Designing a minibinder against a helix-turn-helix domain-containing protein

How does a small protein hold on to a surface where arginines lie beside hydrophobic side chains and an exposed loop? Charges need partners or water, nonpolar groups favor burial, and a binder has to accommodate both within a short distance. That was the problem posed by our target, a helix-turn-helix domain-containing protein.

The target sequence was: MLDSRPPAFPATPSPRRCIISGERRQRSAPPQGRSDVITFPSLSSLAAVLCDENRELLRTLHKLQPRSLTELSGICGRKVPSLSRTLRLMEGYGLVELRRVGARVRPLALVTTFVVVLD

The starting binder, 87 residues long, was: SDEEEEIAFIEFMSQNFSEEIADIIDKYVNKAMKEFKKNPKKYKKIFKKYRKKIRKELEKKYDEKEIKNTIKGFKYVFRMDAKEALQ

Structure prediction before any mutation:
Amino acid sequence: MLDSRPPAFPATPSPRRCIISGERRQRSAPPQGRSDVITFPSLSSLAAVLCDENRELLRTLHKLQPRSLTELSGICGRKVPSLSRTLRLMEGYGLVELRRVGARVRPLALVTTFVVVLD
Amino acid sequence: SDEEEEIAFIEFMSQNFSEEIADIIDKYVNKAMKEFKKNPKKYKKIFKKYRKKIRKELEKKYDEKEIKNTIKGFKYVFRMDAKEALQ
């Protein structure tokens, strides 16, 4: 019997491009239609969203595929309310999908590697 | 709105429930939904029936705060699933 586990939906093989585009154009990242590019309104927002902790969180989501925010909390040692706020911010940028499965919220990483283009 | 309710649910459920409690909510939502699909007009009667069953199961191990939170979680999940079934 071959392992028939489908490929993980949340990750792509290629890095995502991160660019800075002023707030005058769009205030939030598009959902997932343009998966090649992630637009931030400022360098400060990019740095806040893609900080070391958040990139490690994305790698953890991709590698361990937790079934709930409670399980993720136990893995990474961060409190669930903090994780929820961070993950929702990341969902707004198209980095994460939060999917309701019954009484649980399952976080799915949509991207794990990045290329930042400045100027 | 439905999106605001789902966001509030995600935050509420994320802050309040162990894996054991989430399983219990899912179990009773599944049972409630089987009855709801047969007779959607009895939604409130079905909710009250399973609210009572949840309390009876949990009172052996959980305090009143956890029981009330679990019932609130059941209410959210049942309401969202019932809405989806009617669409």

Every structure and outcome here was computed, and none was tested experimentally. Each design was made from the best one so far, which I'll call the template. Residues belong to the binder unless I assign them to the target.

When A22Q and E66K were introduced into the starting template, predicted binding held steady. In helix 2, A22 had rested against target R104, and glutamine kept that contact while adding a hydrogen bond. Position 66, in helix 4, had no lasting contact either way. Neither replacement was kept.

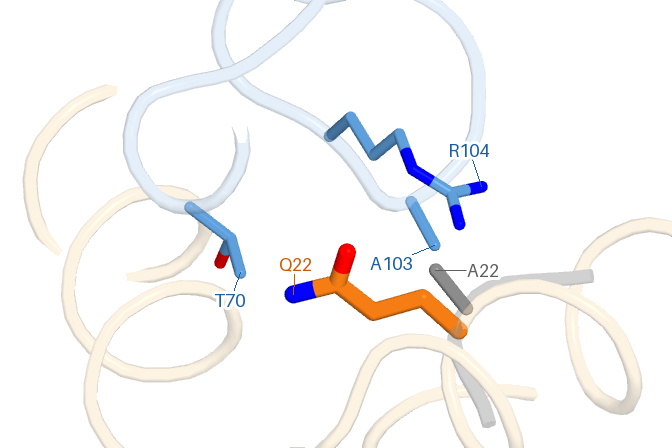
A22Q is shown beside target T70, A103 and R104, with the old side chain gray, the new one orange and target residues blue. Here and below, any dashes link polar atoms that lie close in one sampled model; some don't hold up in repeat predictions, and the text doesn't count them.

Basically, A22G with V77Y pushed predicted binding far downward. V77, in helix 4, had lain against target loop residues G102 and A103, and the new design could not be placed reliably. Tyrosine may have crowded that loop, or glycine may have loosened helix 2.

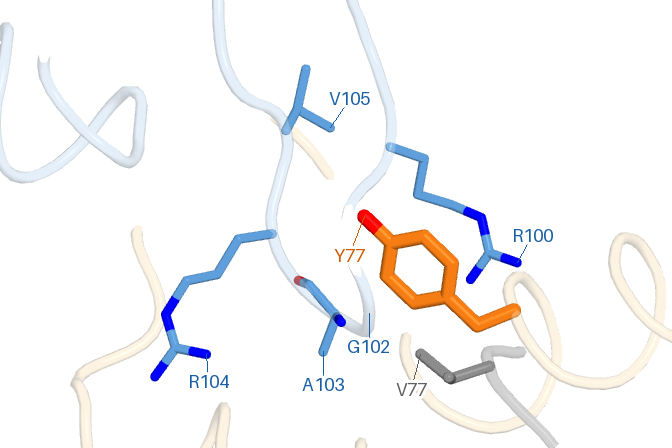
V77Y is shown with target R100 and G102 through V105.

With A22T and D81Y, the modelled association seemed to hold. Threonine touched target A103 as well as R104. In helix 4, tyrosine traded the salt bridge to target R100 for packing and hydrogen bonds with that arginine and target G102. However, D26 lost its salt bridge and V77 its loop contacts, perhaps cancelling the gains. The template stayed.

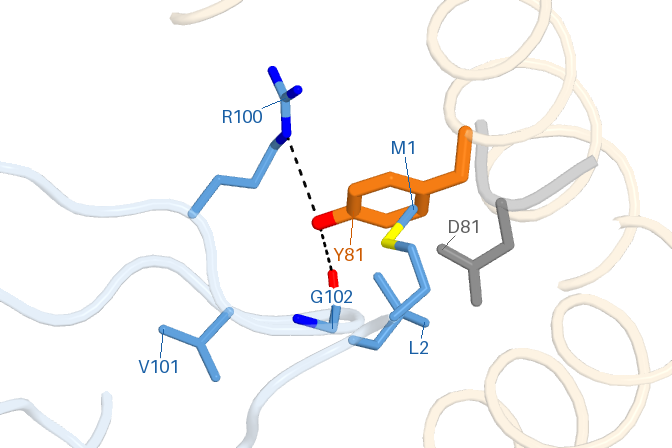
D81Y is shown with target R100, V101 and G102.

When A22E and D26I went into the template, predicted binding declined sharply. In helix 2, D26 had hydrogen-bonded to the backbone of target A103 and paired with target R104. An isoleucine side chain can do neither, a plausible cause, although no dependable pose emerged and A22E may have contributed.

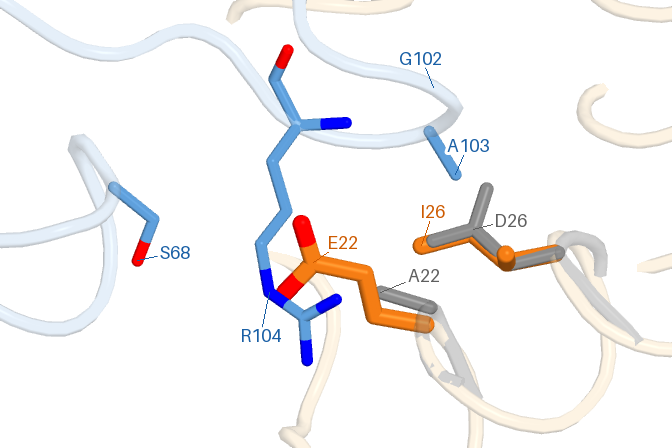
A22E and D26I are laid onto the template's pose near target S68, A103 and R104.

D26T with V77H pushed computed binding downward, leaving the binder's placement uncertain. Threonine lacked the charge that had attracted target R104, while histidine was larger and more polar than the valine beside the target loop. Either could have been responsible.

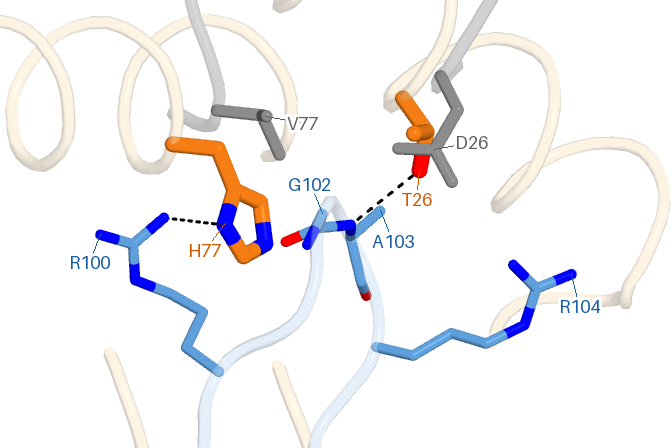
V77H and D26T are shown with target R100, G102, A103 and R104.

With E11D and V77Q, the modelled association seemed to deteriorate badly, and no reliable arrangement was found. E11, in helix 1, had formed a salt bridge with target R88. Aspartate may have fallen short of it, or polar glutamine may have suited the valine's site poorly.

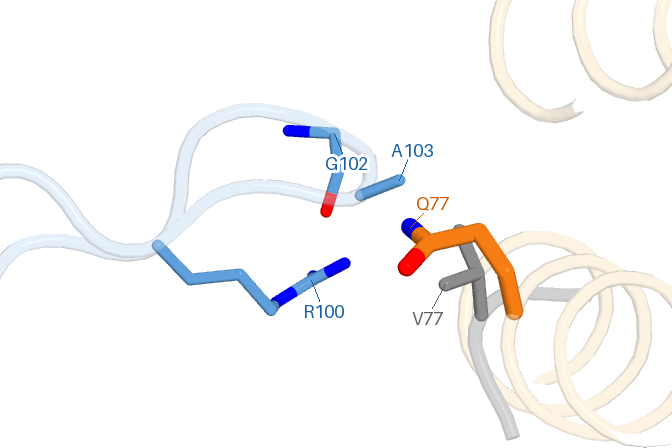
V77Q is shown with target R100, G102 and A103.

When A22M and M80E were introduced, predicted binding held steady, and the template was unchanged. M22 reached target A103 in addition to R104. M80, in helix 4, had leaned on target R100, whereas glutamate only grazed it. An opposite charge nearby did not guarantee a salt bridge.

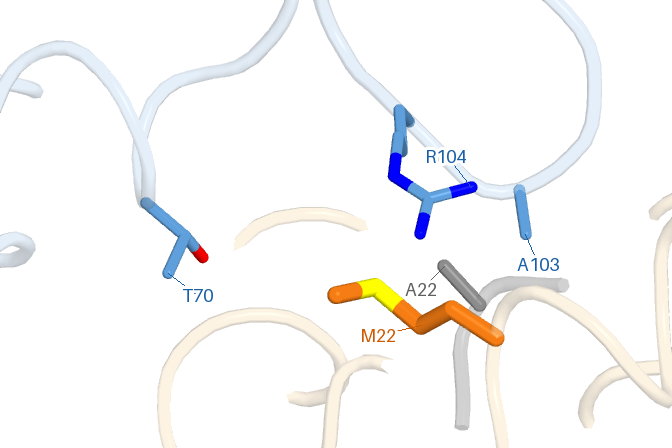
A22M is shown with target T70, A103 and R104.

Basically, M13L with D26H pushed predicted binding downward. M13, in helix 1, had touched target A103, and branched leucine may have fitted differently. Histidine removed the negative charge facing target R104. Without a trustworthy pose the cause stayed open, but every design replacing D26 had suffered.

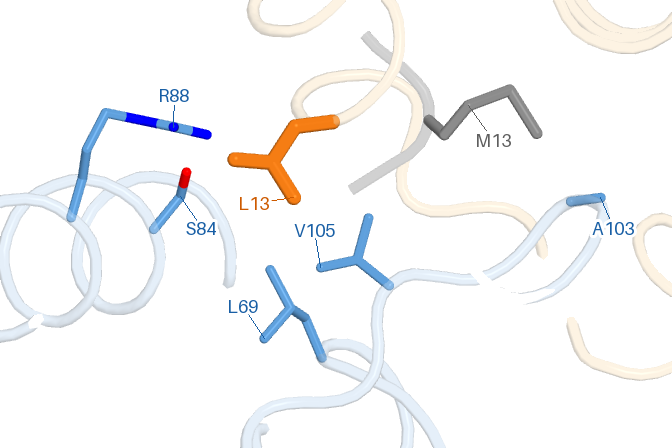
M13L is laid onto the template's pose among target L69, S84, R88, A103 and V105.

With E19F and V77I, the computed association seemed to deteriorate greatly, and the binder had no clear position. In helix 2, E19 had hydrogen-bonded to target S68 and paired with target R104, roles a phenyl ring cannot fill. That loss made the modest enlargement at position 77 impossible to judge separately.

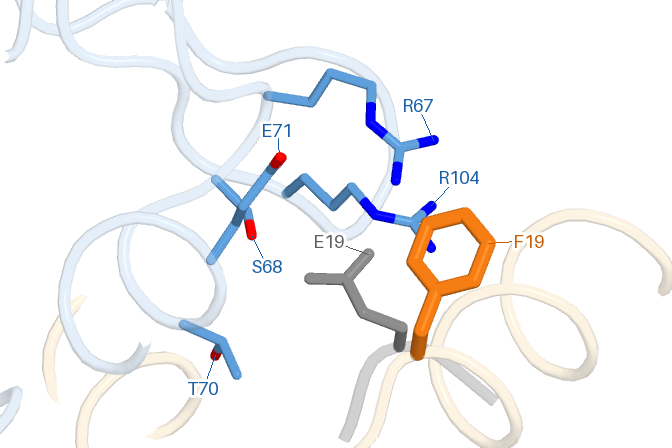
E19F is laid onto the template's pose near target S68, T70 and R104.

When N16P and A22Q were introduced, predicted binding improved, and this design became the template. N16, in the loop after helix 1, had made no lasting contact, but proline settled against target V80 and P81. Position 22 stayed against target R104, while E19 gained packing with target T70 and lost a backbone hydrogen bond to target R104. Since A22Q had brought no gain alongside E66K, proline was the likelier contributor, perhaps through nonpolar contact and a stiffer loop.

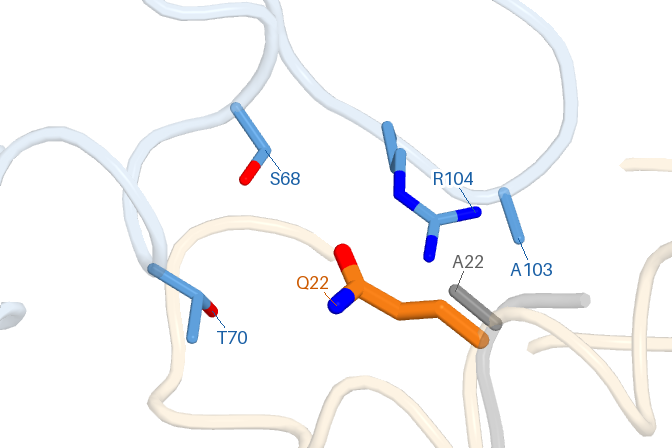
A22Q is shown with target S68, T70, A103 and R104.

E19Y with D81W pushed predicted binding steeply downward, with no convincing pose. Aromatic rings replaced the acids that had paired with target R104 and R100, respectively. Position 81 had already tolerated tyrosine, so suspicion fell on losing E19, though tryptophan's bulk could also have mattered.

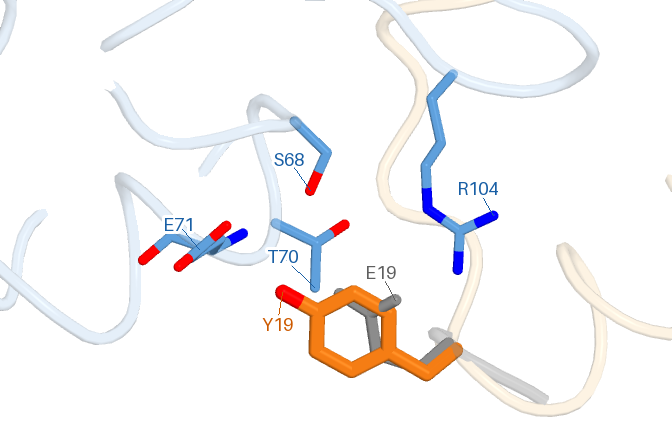
E19Y is laid onto the template's pose near target S68, T70 and R104.

With I10D and V77Q, the modelled association seemed to deteriorate severely. I10, in helix 1, had nestled against target strand residues L98 and V105, and V77 against the target loop. Making both polar may have cost too much nonpolar contact, but the new complex was too uncertain to tell.

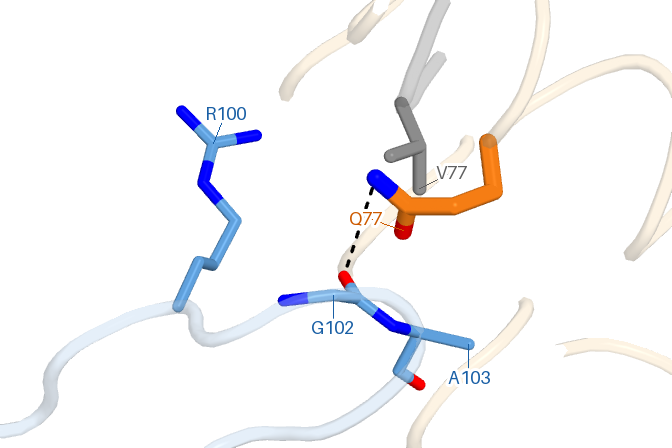
V77Q is shown beside target R100, G102 and A103.

When E11Q and V77F entered the template, predicted binding declined sharply, and the binder could not be positioned with confidence. Glutamine removed a charge beside target R88, and phenylalanine may have been too large for the space by target G102 and A103.

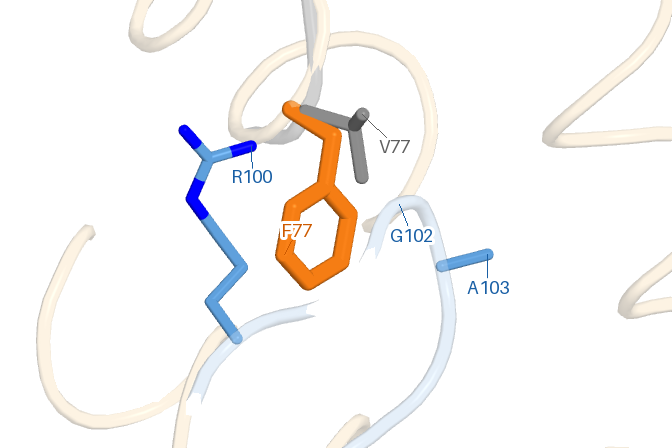
V77F is laid onto the template's pose beside target R100, G102 and A103.

Basically, E3N with I25L pushed computed binding downward. Position 3, in helix 1, had no stable contact before or after, and leucine in helix 2 touched target A103 as isoleucine had. E19 lost its packing against target T70, but otherwise the contacts explained little.

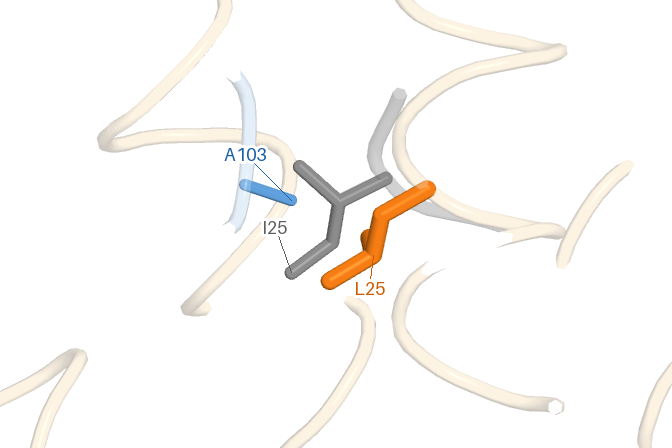
I25L is shown with target A103.

With I10D and S14M, the modelled association seemed to improve greatly, and both were carried into a new template. The binder shifted. Position 10 left target L98 and V105 for a salt bridge with target R88, and M14 rested on target P81, where serine had only brushed the nearby surface. E6 also paired with target R88, F9 moved from target R100 to target R88 and L98, and M13 and V77 left target A103. I10D had fared very badly alongside V77Q, so its effect seemed to depend on its companion, and the credit belonged to the pair.

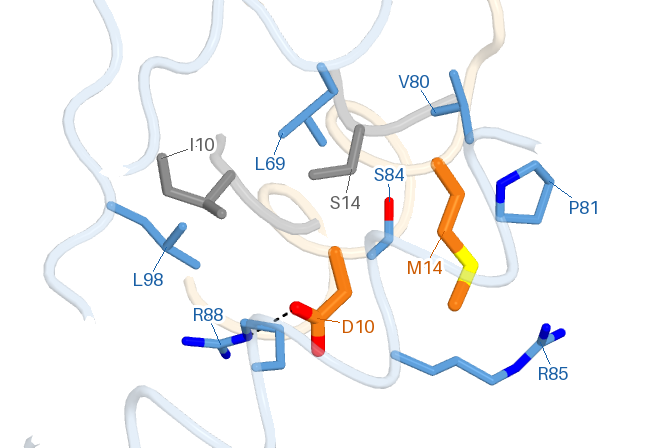
S14M and I10D are shown with target P81, S84, R88 and L98.

When F12L and M14D were introduced into helix 1, predicted binding declined. Leucine kept phenylalanine's contacts with target R100, A103 and V105. Aspartate gave up target P81 for a salt bridge with target R88, but E6 lost its bridge to that arginine, F9 its packing there, and F17 its backbone hydrogen bond to target T70. Despite some new contacts elsewhere, the acids may simply have competed, or the smaller leucine may have packed less fully.

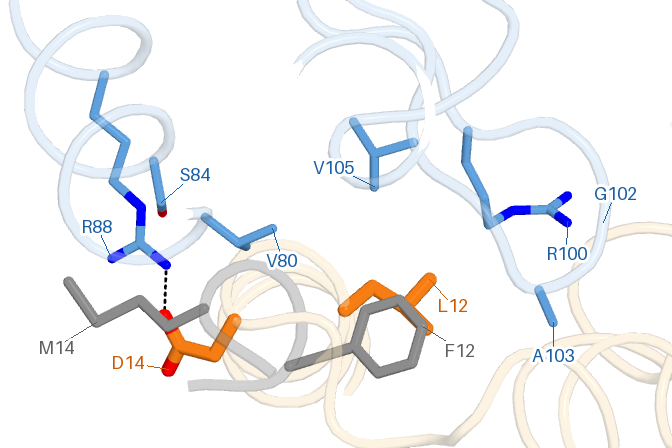
F12L and M14D are shown with target R88, R100, A103 and V105.

E19D with Q22K pushed predicted binding downward. The shorter aspartate kept the salt bridge to target R104 but no longer touched target T70. Lysine hydrogen-bonded to that threonine and stayed against target A103 and R104, while E84 lost its bridge to target R100. Reduced reach, or a positive charge beside an arginine, could have explained the decline.

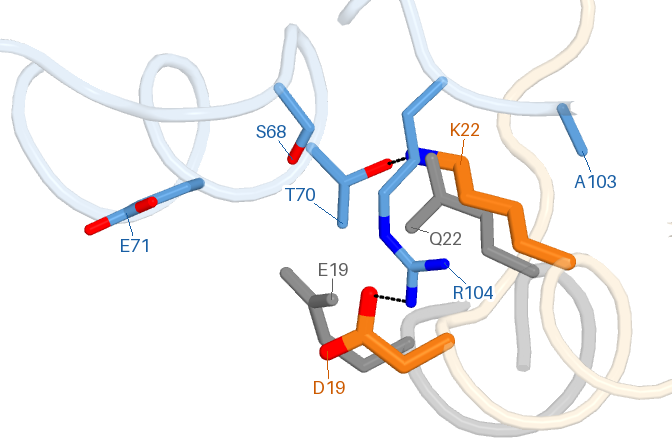
Q22K and E19D are shown with target T70, A103 and R104.

The best design overall carried I10D, S14M, N16P and A22Q, and was predicted to bind far better than the start.

Its sequence was: SDEEEEIAFDEFMMQPFSEEIQDIIDKYVNKAMKEFKKNPKKYKKIFKKYRKKIRKELEKKYDEKEIKNTIKGFKYVFRMDAKEALQ

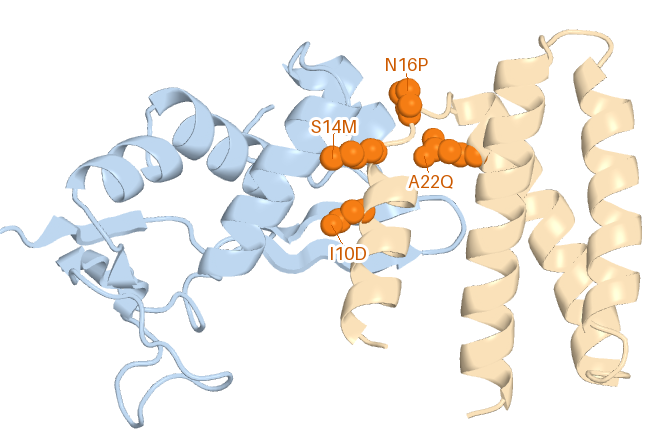
The final complex is shown with the target pale blue, the binder pale orange and the side chains that differ from the start as orange spheres.

So what did this target want? The predictions favored acids facing its arginines: E6 and D10 at target R88, E19, D23 and D26 at target R104, and D81 and E84 at target R100. They also favored nonpolar side chains between those charges. F9, F12 and M13 covered the patch around target L98 and V105, while M14 and P16 met target P81 and V80. Hydrogen bonds from the F17 backbone to target T70, and from D26 to the backbone of target A103, completed the fit.

Because replacements came in pairs, the cautions were inferences. The predictions favored keeping glutamate at 19, aspartate at 26 and a compact valine at 77, since every design that altered one of them fared worse. Position 22 accepted alanine, glutamine, threonine and methionine, whereas designs with glycine or a charge there declined. The changes to avoid appeared to be aromatic rings at 19, larger or polar groups at 77, and new salt bridges gained at the expense of existing contacts.